# Changing a Minibinder Side Chain by Side Chain on UPF0235 Protein CO073_04015

A phenylalanine sits on a helix of this target with its aromatic ring available to a partner, and any binder landing here must decide what to place against it. The target is UPF0235 protein CO073_04015, from the Parcubacteria group, and the binder is a minibinder of 78 residues. All structures and outcomes below are computed, not measured, so whether any of these designs binds is unknown.

Target sequence: MPKKIIEIKVIPRSKENKVIEEGDNKLKVKLTAPPVDNKANFALVDILAEHYQVRRGQIAIISGVKDRNKKVQIEL

Starting binder, the first parent sequence: SEAAQRLEAFEVRATNMLFREGGPILDKIAKIPSKKLRRALRQAVKDAYLRVALVLGRQMGVSDRAVRDHVEWSFAGQ

Computed backbone of the complex, before any changes:
Amino acid sequence: MPKKIIEIKVIPRSKENKVIEEGDNKLKVKLTAPPVDNKANFALVDILAEHYQVRRGQIAIISGVKDRNKKVQIEL
Amino acid sequence: SEAAQRLEAFEVRATNMLFREGGPILDKIAKIPSKKLRRALRQAVKDAYLRVALVLGRQMGVSDRAVRDHVEWSFAGQ
């Protein structure tokens, strides 16, 4: 199965959860959650699963667990 | 530093394990009407996660204290 690595900039404390595509393999993701807690990471994985139409288990945060700048691996 | 790199690697692996193995359980717990039962079951998941995370941390050269801090962070605010 092909794997894709996506660079993500998380914008926390937004009024809505929203994915904004910013080029090849780059997303800006607005989350209502606080900036760097694990609640934000769960929300991120859920919104990405819907955006790419994959299951949660196909998504892994591979860097930046506690950072707004993250790299995520997705099995498509 | 090497220690910082080992800690980050541990955090990545432990966090992804929580998403894959614990996420579905935590989702079901969140739907239980009783606040008392939700809190007790969530604590049980946290305790189980800690036991597994300590084993993983020792294998990866991460101190027990750093593992405990990570687990507290993982369940904070929930």
């Amino acid at each position: 199965m092909p794997k894709k690595i996506i660079e993500i900039k998380v914008i926390p404390r937004s009024k809505e959860n929203k994915v904004i595509e910013e080029g090849d393999n780059k997303l800006k993701v607005k989350l209502t959650a606080p900036p760097v807690d694990n609640k934000a990471n769960f929300a991120l994985v859920d919104i990405l699963a819907e955006h790419y139409q994959v299951r949660r288990g196909q998504i892994a945060i591979i860097s930046g667990v506690k950072d707004r700048n993250k790299k995520v691996q997705i099995e498509l | 530093s090497e220690a910082a790199q080992r800690l980050e690697a541990f955090e990545v692996r432990a966090t992804n394990m929580l998403f894959r193995e614990g996420g579905p359980i935590l989702d079901k717990i969140a739907k239980i009407p009783s606040k008392k039962l939700r809190r007790a079951l969530r604590q049980a998941v946290k305790d189980a996660y800690l036991r597994v995370a300590l084993v993983l941390g020792r294998q990866m050269g991460v101190s027990d204290r750093a593992v405990r801090d990570h687990v507290e962070w993982s369940f904070a605010g929930q």

That phenylalanine is the target's F42. Around it lie more helix residues (N38, N41, V45, D46, R56), a strand with greasy side chains and open backbone (A60, I61, I62), and a loop carrying V65 and K66. In the starting model, binder helix 1 supplies L18 and F19 to F42, N16 to the backbone of I61, E11 to K66 and D27 to R56. Binder helix 3 supplies W73, which lies across V36, D37, N38, V65 and K66.

Each variant below changes the current parent sequence. A variant that the model prefers becomes the next parent. Try to guess each answer before reading the result.

## F19Y

Binder F19, on helix 1, packs on the target's N41, F42, V45 and I61. What does adding a hydroxyl to this ring do?

Result: F19Y is predicted to be harmful, and the parent sequence stays as it was. Y19 keeps all four packing contacts and adds H-bonds to the target's N38 and N41. Elsewhere, binder W73 loses its contact with V36. The likely reason is that a polar group is poorly suited to this mostly greasy spot, even when it finds H-bond partners.

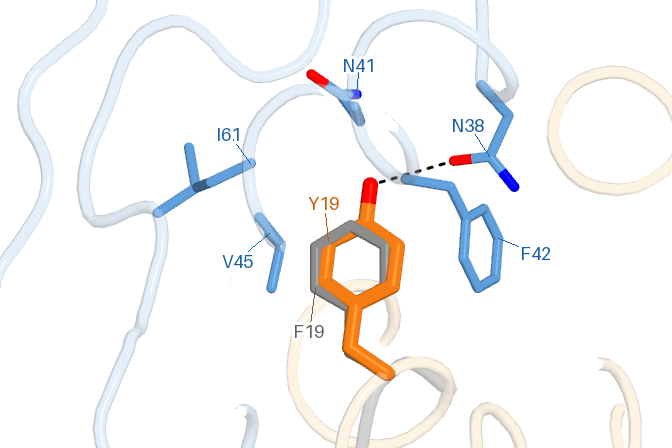
F19Y in close-up, with the old side chain gray, the new one orange, and target residues N38, N41, F42, V45 and I61 blue. In every panel, a dashed line is a polar contact in that particular model; the discussion ignores those that don't recur across predictions.

## H70F

Binder H70 is on helix 3 and has no steady contact with the target, although K66 is nearby. What if the histidine becomes phenylalanine?

Result: H70F scores above the parent and is carried forward, so position 70 is now F. The new ring packs on the target's K66. Three H-bonds also appear elsewhere: binder T15 and S74 each reach N38, and the backbone of G77 reaches D37. A larger, greasier ring can plausibly cover the long carbon chain of a lysine, though the other new contacts may share in the gain.

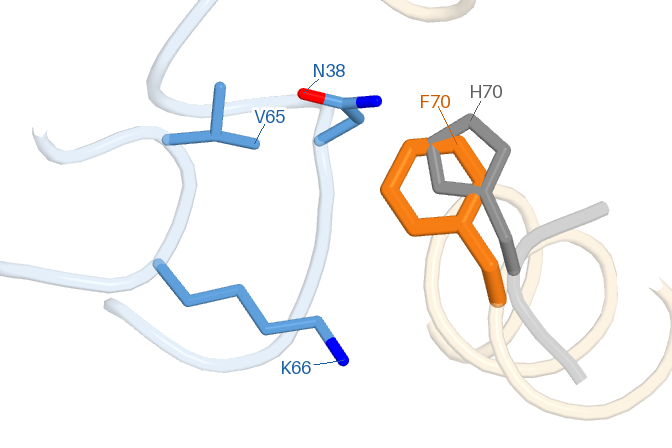
H70F in close-up, with target residues N38, V65 and K66.

## F70D

The target's K66 is positively charged. Would a negative charge at binder position 70 serve better than the aromatic ring?

Result: F70D is far less likely to bind, by the model, and F70 stays. D70 does form a salt bridge with K66, but the ring's packing is gone, as are the H-bonds from T15, S74 and the backbone of G77. The inference is that the nonpolar surface of the ring is worth more here than a matched charge.

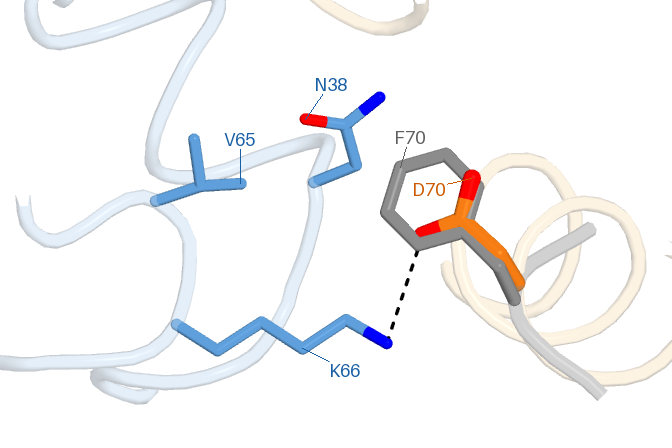
F70D in close-up, with target residues N38, V65 and K66.

## Q78I

Q78 is the last residue of the binder, in a loop, and packs on the target's K39. Does a greasy side chain improve the chain's end?

Result: Q78I is predicted to be harmless, with no clear gain, and Q78 stays. I78 still packs on K39 and also reaches F42. Meanwhile the H-bonds from T15 and S74 to N38 and from the G77 backbone to D37 disappear, while the backbone of S74 forms a new one to N38. These gains and losses may simply offset each other.

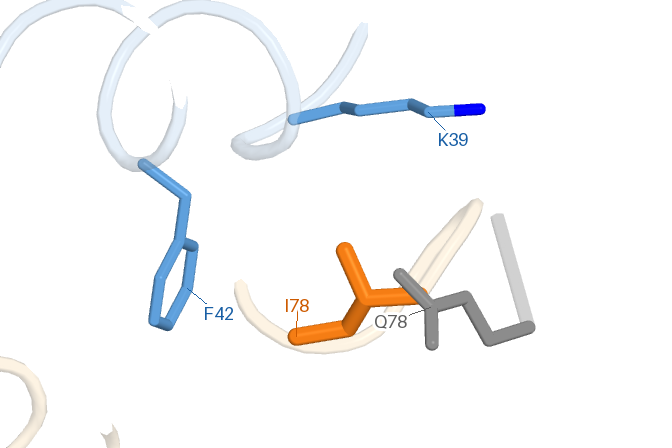
Q78I in close-up, the old binder laid onto the new pose, with target residues K39 and F42.

## F19L

Back on helix 1, binder F19 still packs on the target's N41, F42, V45 and I61. What if the aromatic ring gives way to a smaller, branched side chain?

Result: F19L is more likely to bind, by the model, and L19 joins the parent sequence. On paper it touches less, keeping F42 and V45 but losing N41 and I61. Binder L26, further along the helix, now packs on F42 as well. The contact list alone doesn't explain the gain. One reading that also fits F19Y is that this spot favors a compact, wholly nonpolar side chain.

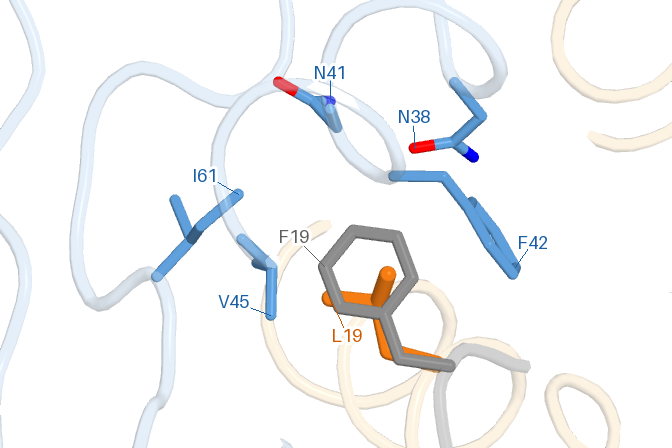
F19L in close-up, with target residues N38, N41, F42, V45 and I61.

## E8R

Binder E8, near the start of helix 1, only just comes within reach of the target's S63. Does reversing its charge matter?

Result: E8R scores level with the parent, and E8 is kept. R8 makes no steady contact with the target, and E8 had little to lose. A side chain at the rim of an interface, with no firm partner before or after, can be expected to have little effect.

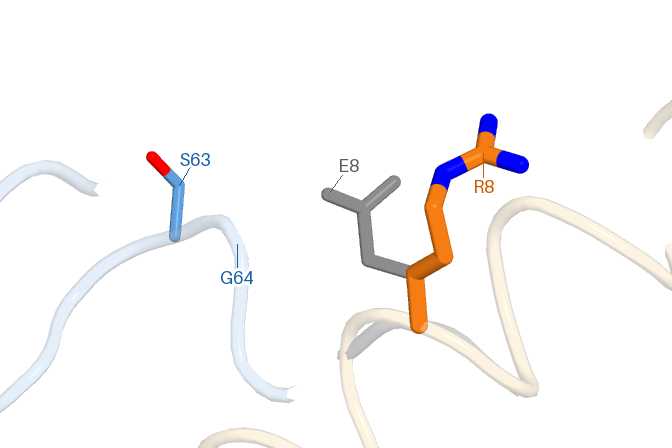
E8R in close-up, with target residues S63 and G64.

## P33K

P33 lies in a binder loop and has no steady contact with the target. What does a lysine do there?

Result: P33K is predicted to be harmless, and P33 remains. K33 finds no steady target contact either, so the interface offers no reason for a shift in either direction. Such positions are best judged by what they do for the binder's own fold and solubility, which this comparison doesn't address.

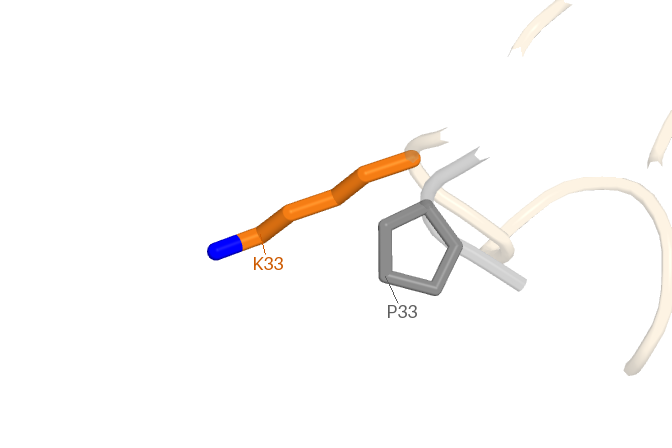
P33K in close-up, where no target residue is close enough to be drawn.

## N16Q

Binder N16, in the middle of helix 1, packs on the target's A60, and its side chain H-bonds to the backbone of I61. Glutamine carries the same amide on a longer arm. Is it an equal substitute?

Result: N16Q scores below the parent, so N16 stays. Q16 still packs on A60, but the H-bond to the I61 backbone is lost. The chemical group is unchanged and only its reach differs, so the extra length is the probable culprit.

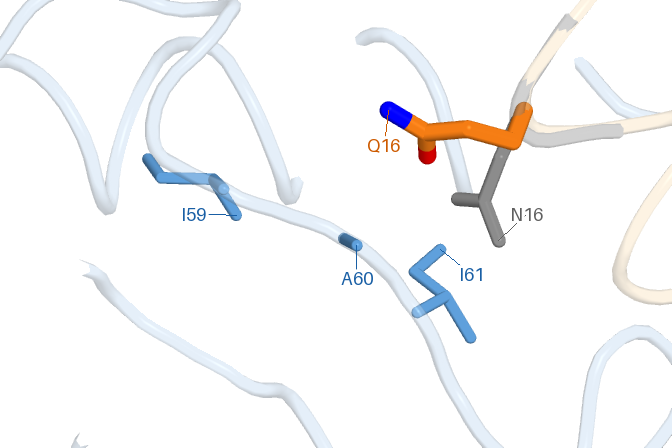
N16Q in close-up, with target residues I59, A60 and I61.

## L26Y

Binder L26, on helix 1, has packed on the target's F42 since L19 arrived. Would an aromatic partner suit F42 better?

Result: L26Y comes out about even with the parent, and L26 stays. Y26 packs on F42 just as the leucine did. Binder L19 gains I61, and a backbone-to-backbone H-bond forms between S74 and N38, yet neither lifts the prediction. This position seems to accept either a greasy or an aromatic side chain against F42.

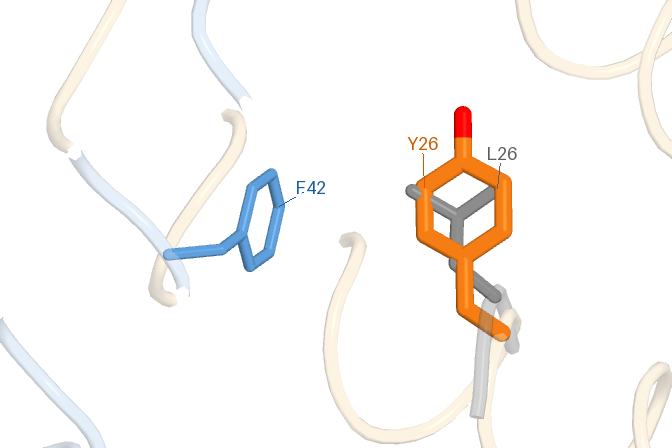
L26Y in close-up, with target residue F42.

## N16F

Binder N16 combines packing on the target's A60 with an H-bond to the I61 backbone. Can a large greasy ring make up for losing that bond?

Result: N16F is less likely to bind, by the model, and N16 is retained. F16 packs on A60 but has no polar group with which to reach the backbone of I61. As with N16Q, the packing survives and the H-bond doesn't, which suggests that the bond is what this position contributes.

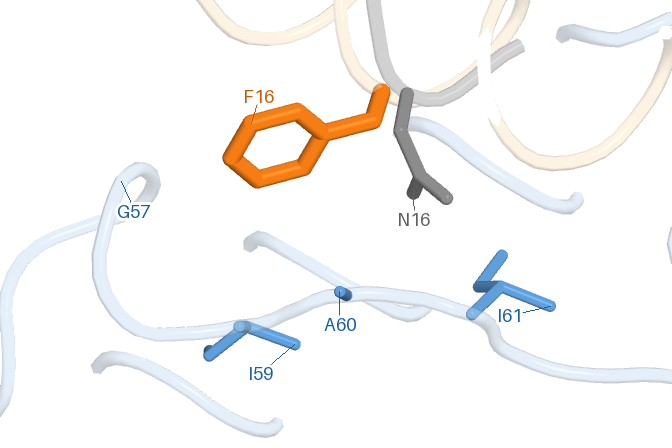
N16F in close-up, with target residues G57, I59, A60 and I61.

## W73Y

Binder W73, on helix 3, now packs on the target's D37, N38, V65 and K66. Is a smaller aromatic side chain enough?

Result: W73Y is predicted to be harmful, and the tryptophan stays. Y73 holds on to D37 and K66 and picks up V36, but loses N38 and V65. Tyrosine is still aromatic, so the smaller surface is the likelier explanation.

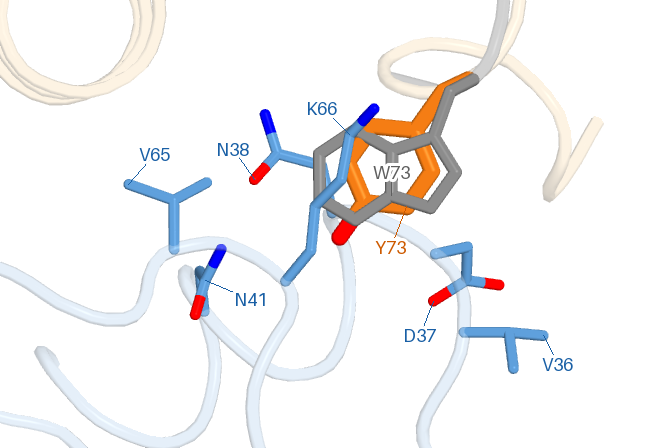
W73Y in close-up, with target residues V36, D37, N38, N41, V65 and K66.

## G23R

Binder G23, on helix 1, has no side chain and only comes near the target's F42 and R56. The acidic D46 is also close by, so a long, positive side chain would meet both an opposite and a like charge. Which matters more?

Result: G23R scores above the parent and is carried forward, making R23 part of the parent sequence. R23 packs on F42 and forms a salt bridge with D46, while its charge sits close to that of R56. The attraction to D46 and the added packing presumably outweigh the repulsion.

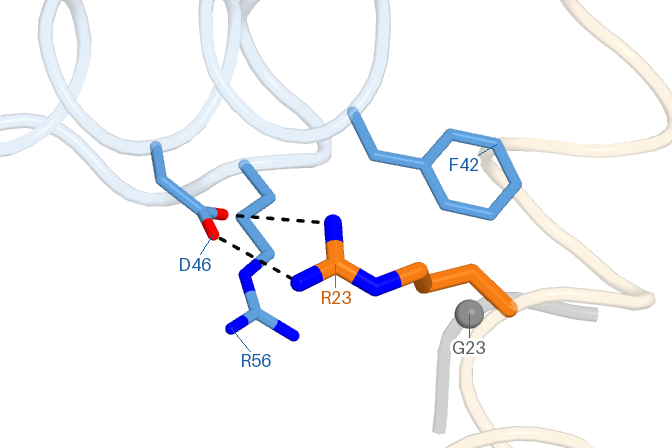
G23R in close-up, with target residues F42, D46 and R56.

## L18Q

Binder L18, on helix 1, packs on the target's F42, with the polar N38 nearby. Does a side chain that can address both do better?

Result: L18Q is less likely to bind, by the model, so L18 stays. Q18 keeps its contact with F42 and gains an H-bond to N38. Across the interface, binder F70 loses its packing on V65. A polar amide is probably a poor exchange for a greasy side chain against an aromatic ring.

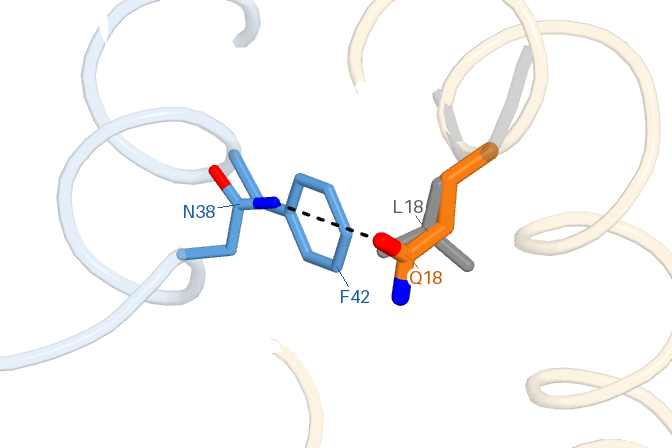
L18Q in close-up, with target residues N38 and F42.

## S74Y

Binder S74, on helix 3, is small; it packs on the target's N38 and H-bonds to it. What happens when a bulky tyrosine takes its place?

Result: S74Y is predicted to be harmful, and S74 is kept. The side chain of Y74 H-bonds to N41 instead, while contact with N38 passes to the backbones of Y74 and A76. The backbone H-bonds from G77 to D37 and K39 are lost. Tyrosine's bulk may be too much for this close-packed spot.

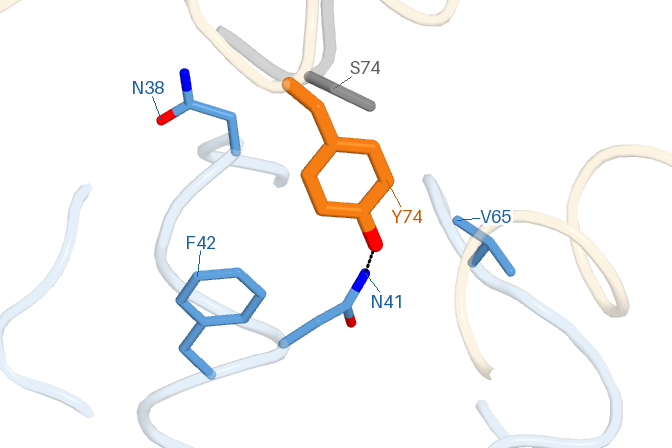
S74Y in close-up, with target residues N38, N41, F42 and V65.

## W73D

Binder W73 packs on the target's D37, N38, V65 and K66. Could a small acid aimed at K66 replace the broad ring?

Result: W73D scores below the parent, and W73 stays. D73 gains a salt bridge with K66 but gives up the tryptophan's packing, and binder F70 loses V65. L19 picks up I61, which doesn't rescue the variant. As with W73Y, the shortfall fits a loss of aromatic surface; the nearby acid D37 may also be an unwelcome neighbor for a negative charge.

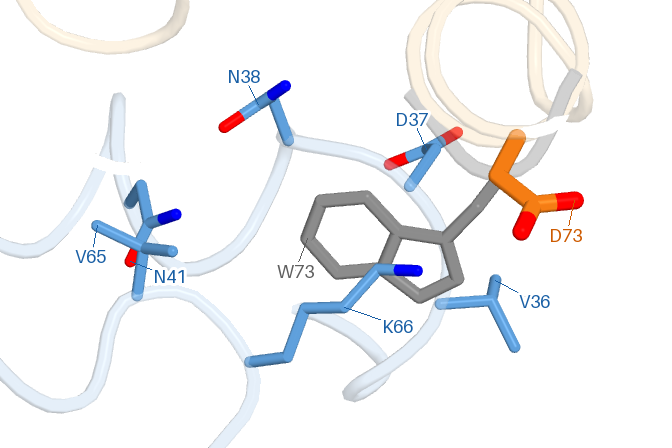
W73D in close-up, with target residues V36, D37, N38, N41, V65 and K66.

## D27A

Binder D27, on helix 1, forms a salt bridge with the target's R56. How much rests on that one charge?

Result: D27A is less likely to bind, by the model, and D27 remains. A27 has no steady contact with the target, and no other contact is seen to change. The lost salt bridge is therefore the natural explanation. With R23 also near R56, the acid may help balance the positive charge there.

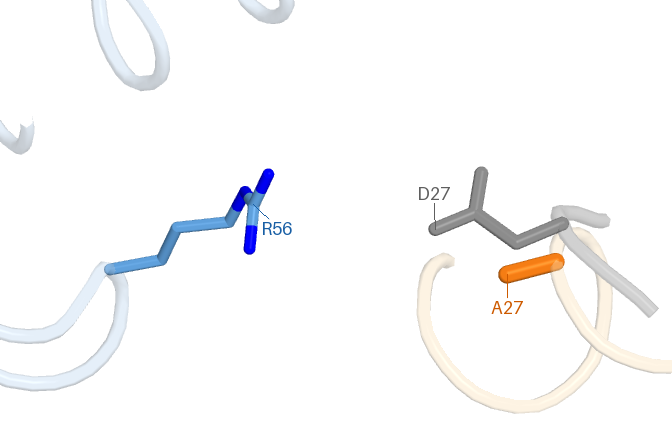
D27A in close-up, with target residue R56.

## L18Y

Binder L18 packs on the target's F42. If glutamine is too polar, might an aromatic ring be a better match?

Result: L18Y scores far below the parent, and L18 is kept. Y18 is still seen packing on F42, with no other contact change, so the contacts don't explain the size of the drop. A plausible guess is that tyrosine is too large for the space leucine fills.

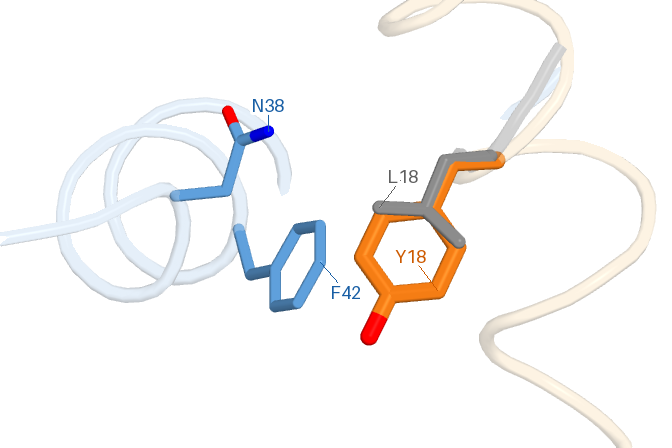
L18Y in close-up, with target residues N38 and F42.

## N16Q, with R23 in place

The parent sequence now carries R23, which it lacked when N16Q was first tried. Does the new background change the answer?

Result: N16Q is again predicted to be harmful, and N16 stays. The contacts repeat as well: Q16 packs on the target's A60 but loses the H-bond to the I61 backbone. The preference for asparagine thus holds in both backgrounds.

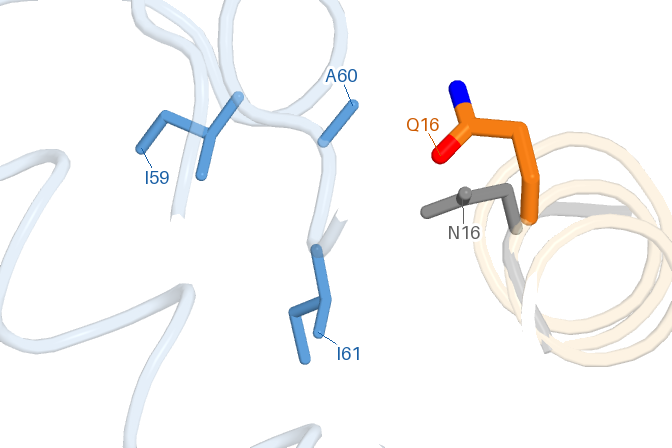
N16Q in close-up, in the background with R23, with target residues I59, A60 and I61.

## F70E

Binder F70 now packs on both V65 and K66 of the target. Aspartate failed to replace it; does glutamate, one carbon longer, fare better?

Result: F70E is far less likely to bind, by the model, and F70 stays. E70 forms a salt bridge with K66, but the packing on V65 and K66 is lost, along with the G77 backbone H-bond to D37. Two acids of different length give the same answer, which supports the view that the greasy ring matters more than charge here.

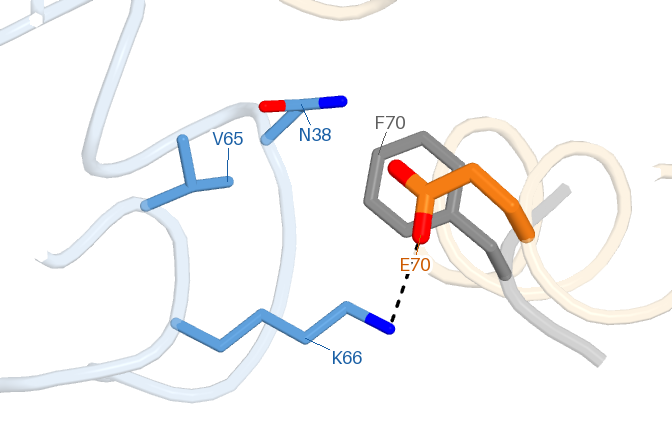
F70E in close-up, with target residues N38, V65 and K66.

## The final design

The best design overall is the parent sequence carrying H70F, F19L and G23R together. It scores far above the starting design, by the model, and its predicted interface is confident.

Final binder sequence: SEAAQRLEAFEVRATNMLLREGRPILDKIAKIPSKKLRRALRQAVKDAYLRVALVLGRQMGVSDRAVRDFVEWSFAGQ

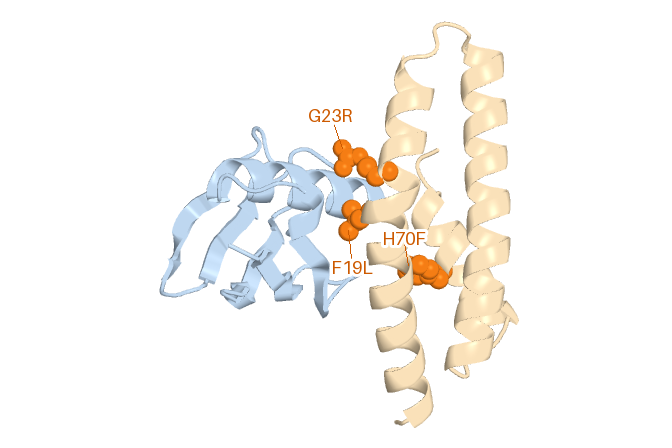
The whole final complex, with the target pale blue, the binder pale orange, and the side chains that differ from the start shown as orange spheres.

## What this target wants from a binder

The predictions favor greasy, well-fitted side chains around the target's F42. At binder position 18, leucine is preferred to both glutamine and tyrosine. At position 19, leucine is preferred to phenylalanine, which is in turn preferred to tyrosine. Position 26 is more forgiving.

Over V65 and K66, they favor broad aromatic surface: phenylalanine at 70 and tryptophan at 73. An acid at either position gains a salt bridge with K66 and still loses, so a matched charge shouldn't be bought with that packing.

Charge does appear to help at the edge of the site. D27 pairs with the target's R56, and R23 pairs with D46, although R23 also brings some packing on F42. Position 16 calls for asparagine, whose side chain reaches the I61 backbone; neither a longer amide nor a ring replaces it. Position 74 favors a small serine beside N38, though only tyrosine was tried against it.

E11, V12 and T15 also touch the target, but they were never varied, so their importance remains open. Positions 8, 33 and 78 tolerated their single changes and are reasonable places to adjust other properties. The general caution is that a new H-bond or salt bridge isn't a gain in itself: the predictions favor it only where it doesn't displace a good greasy fit.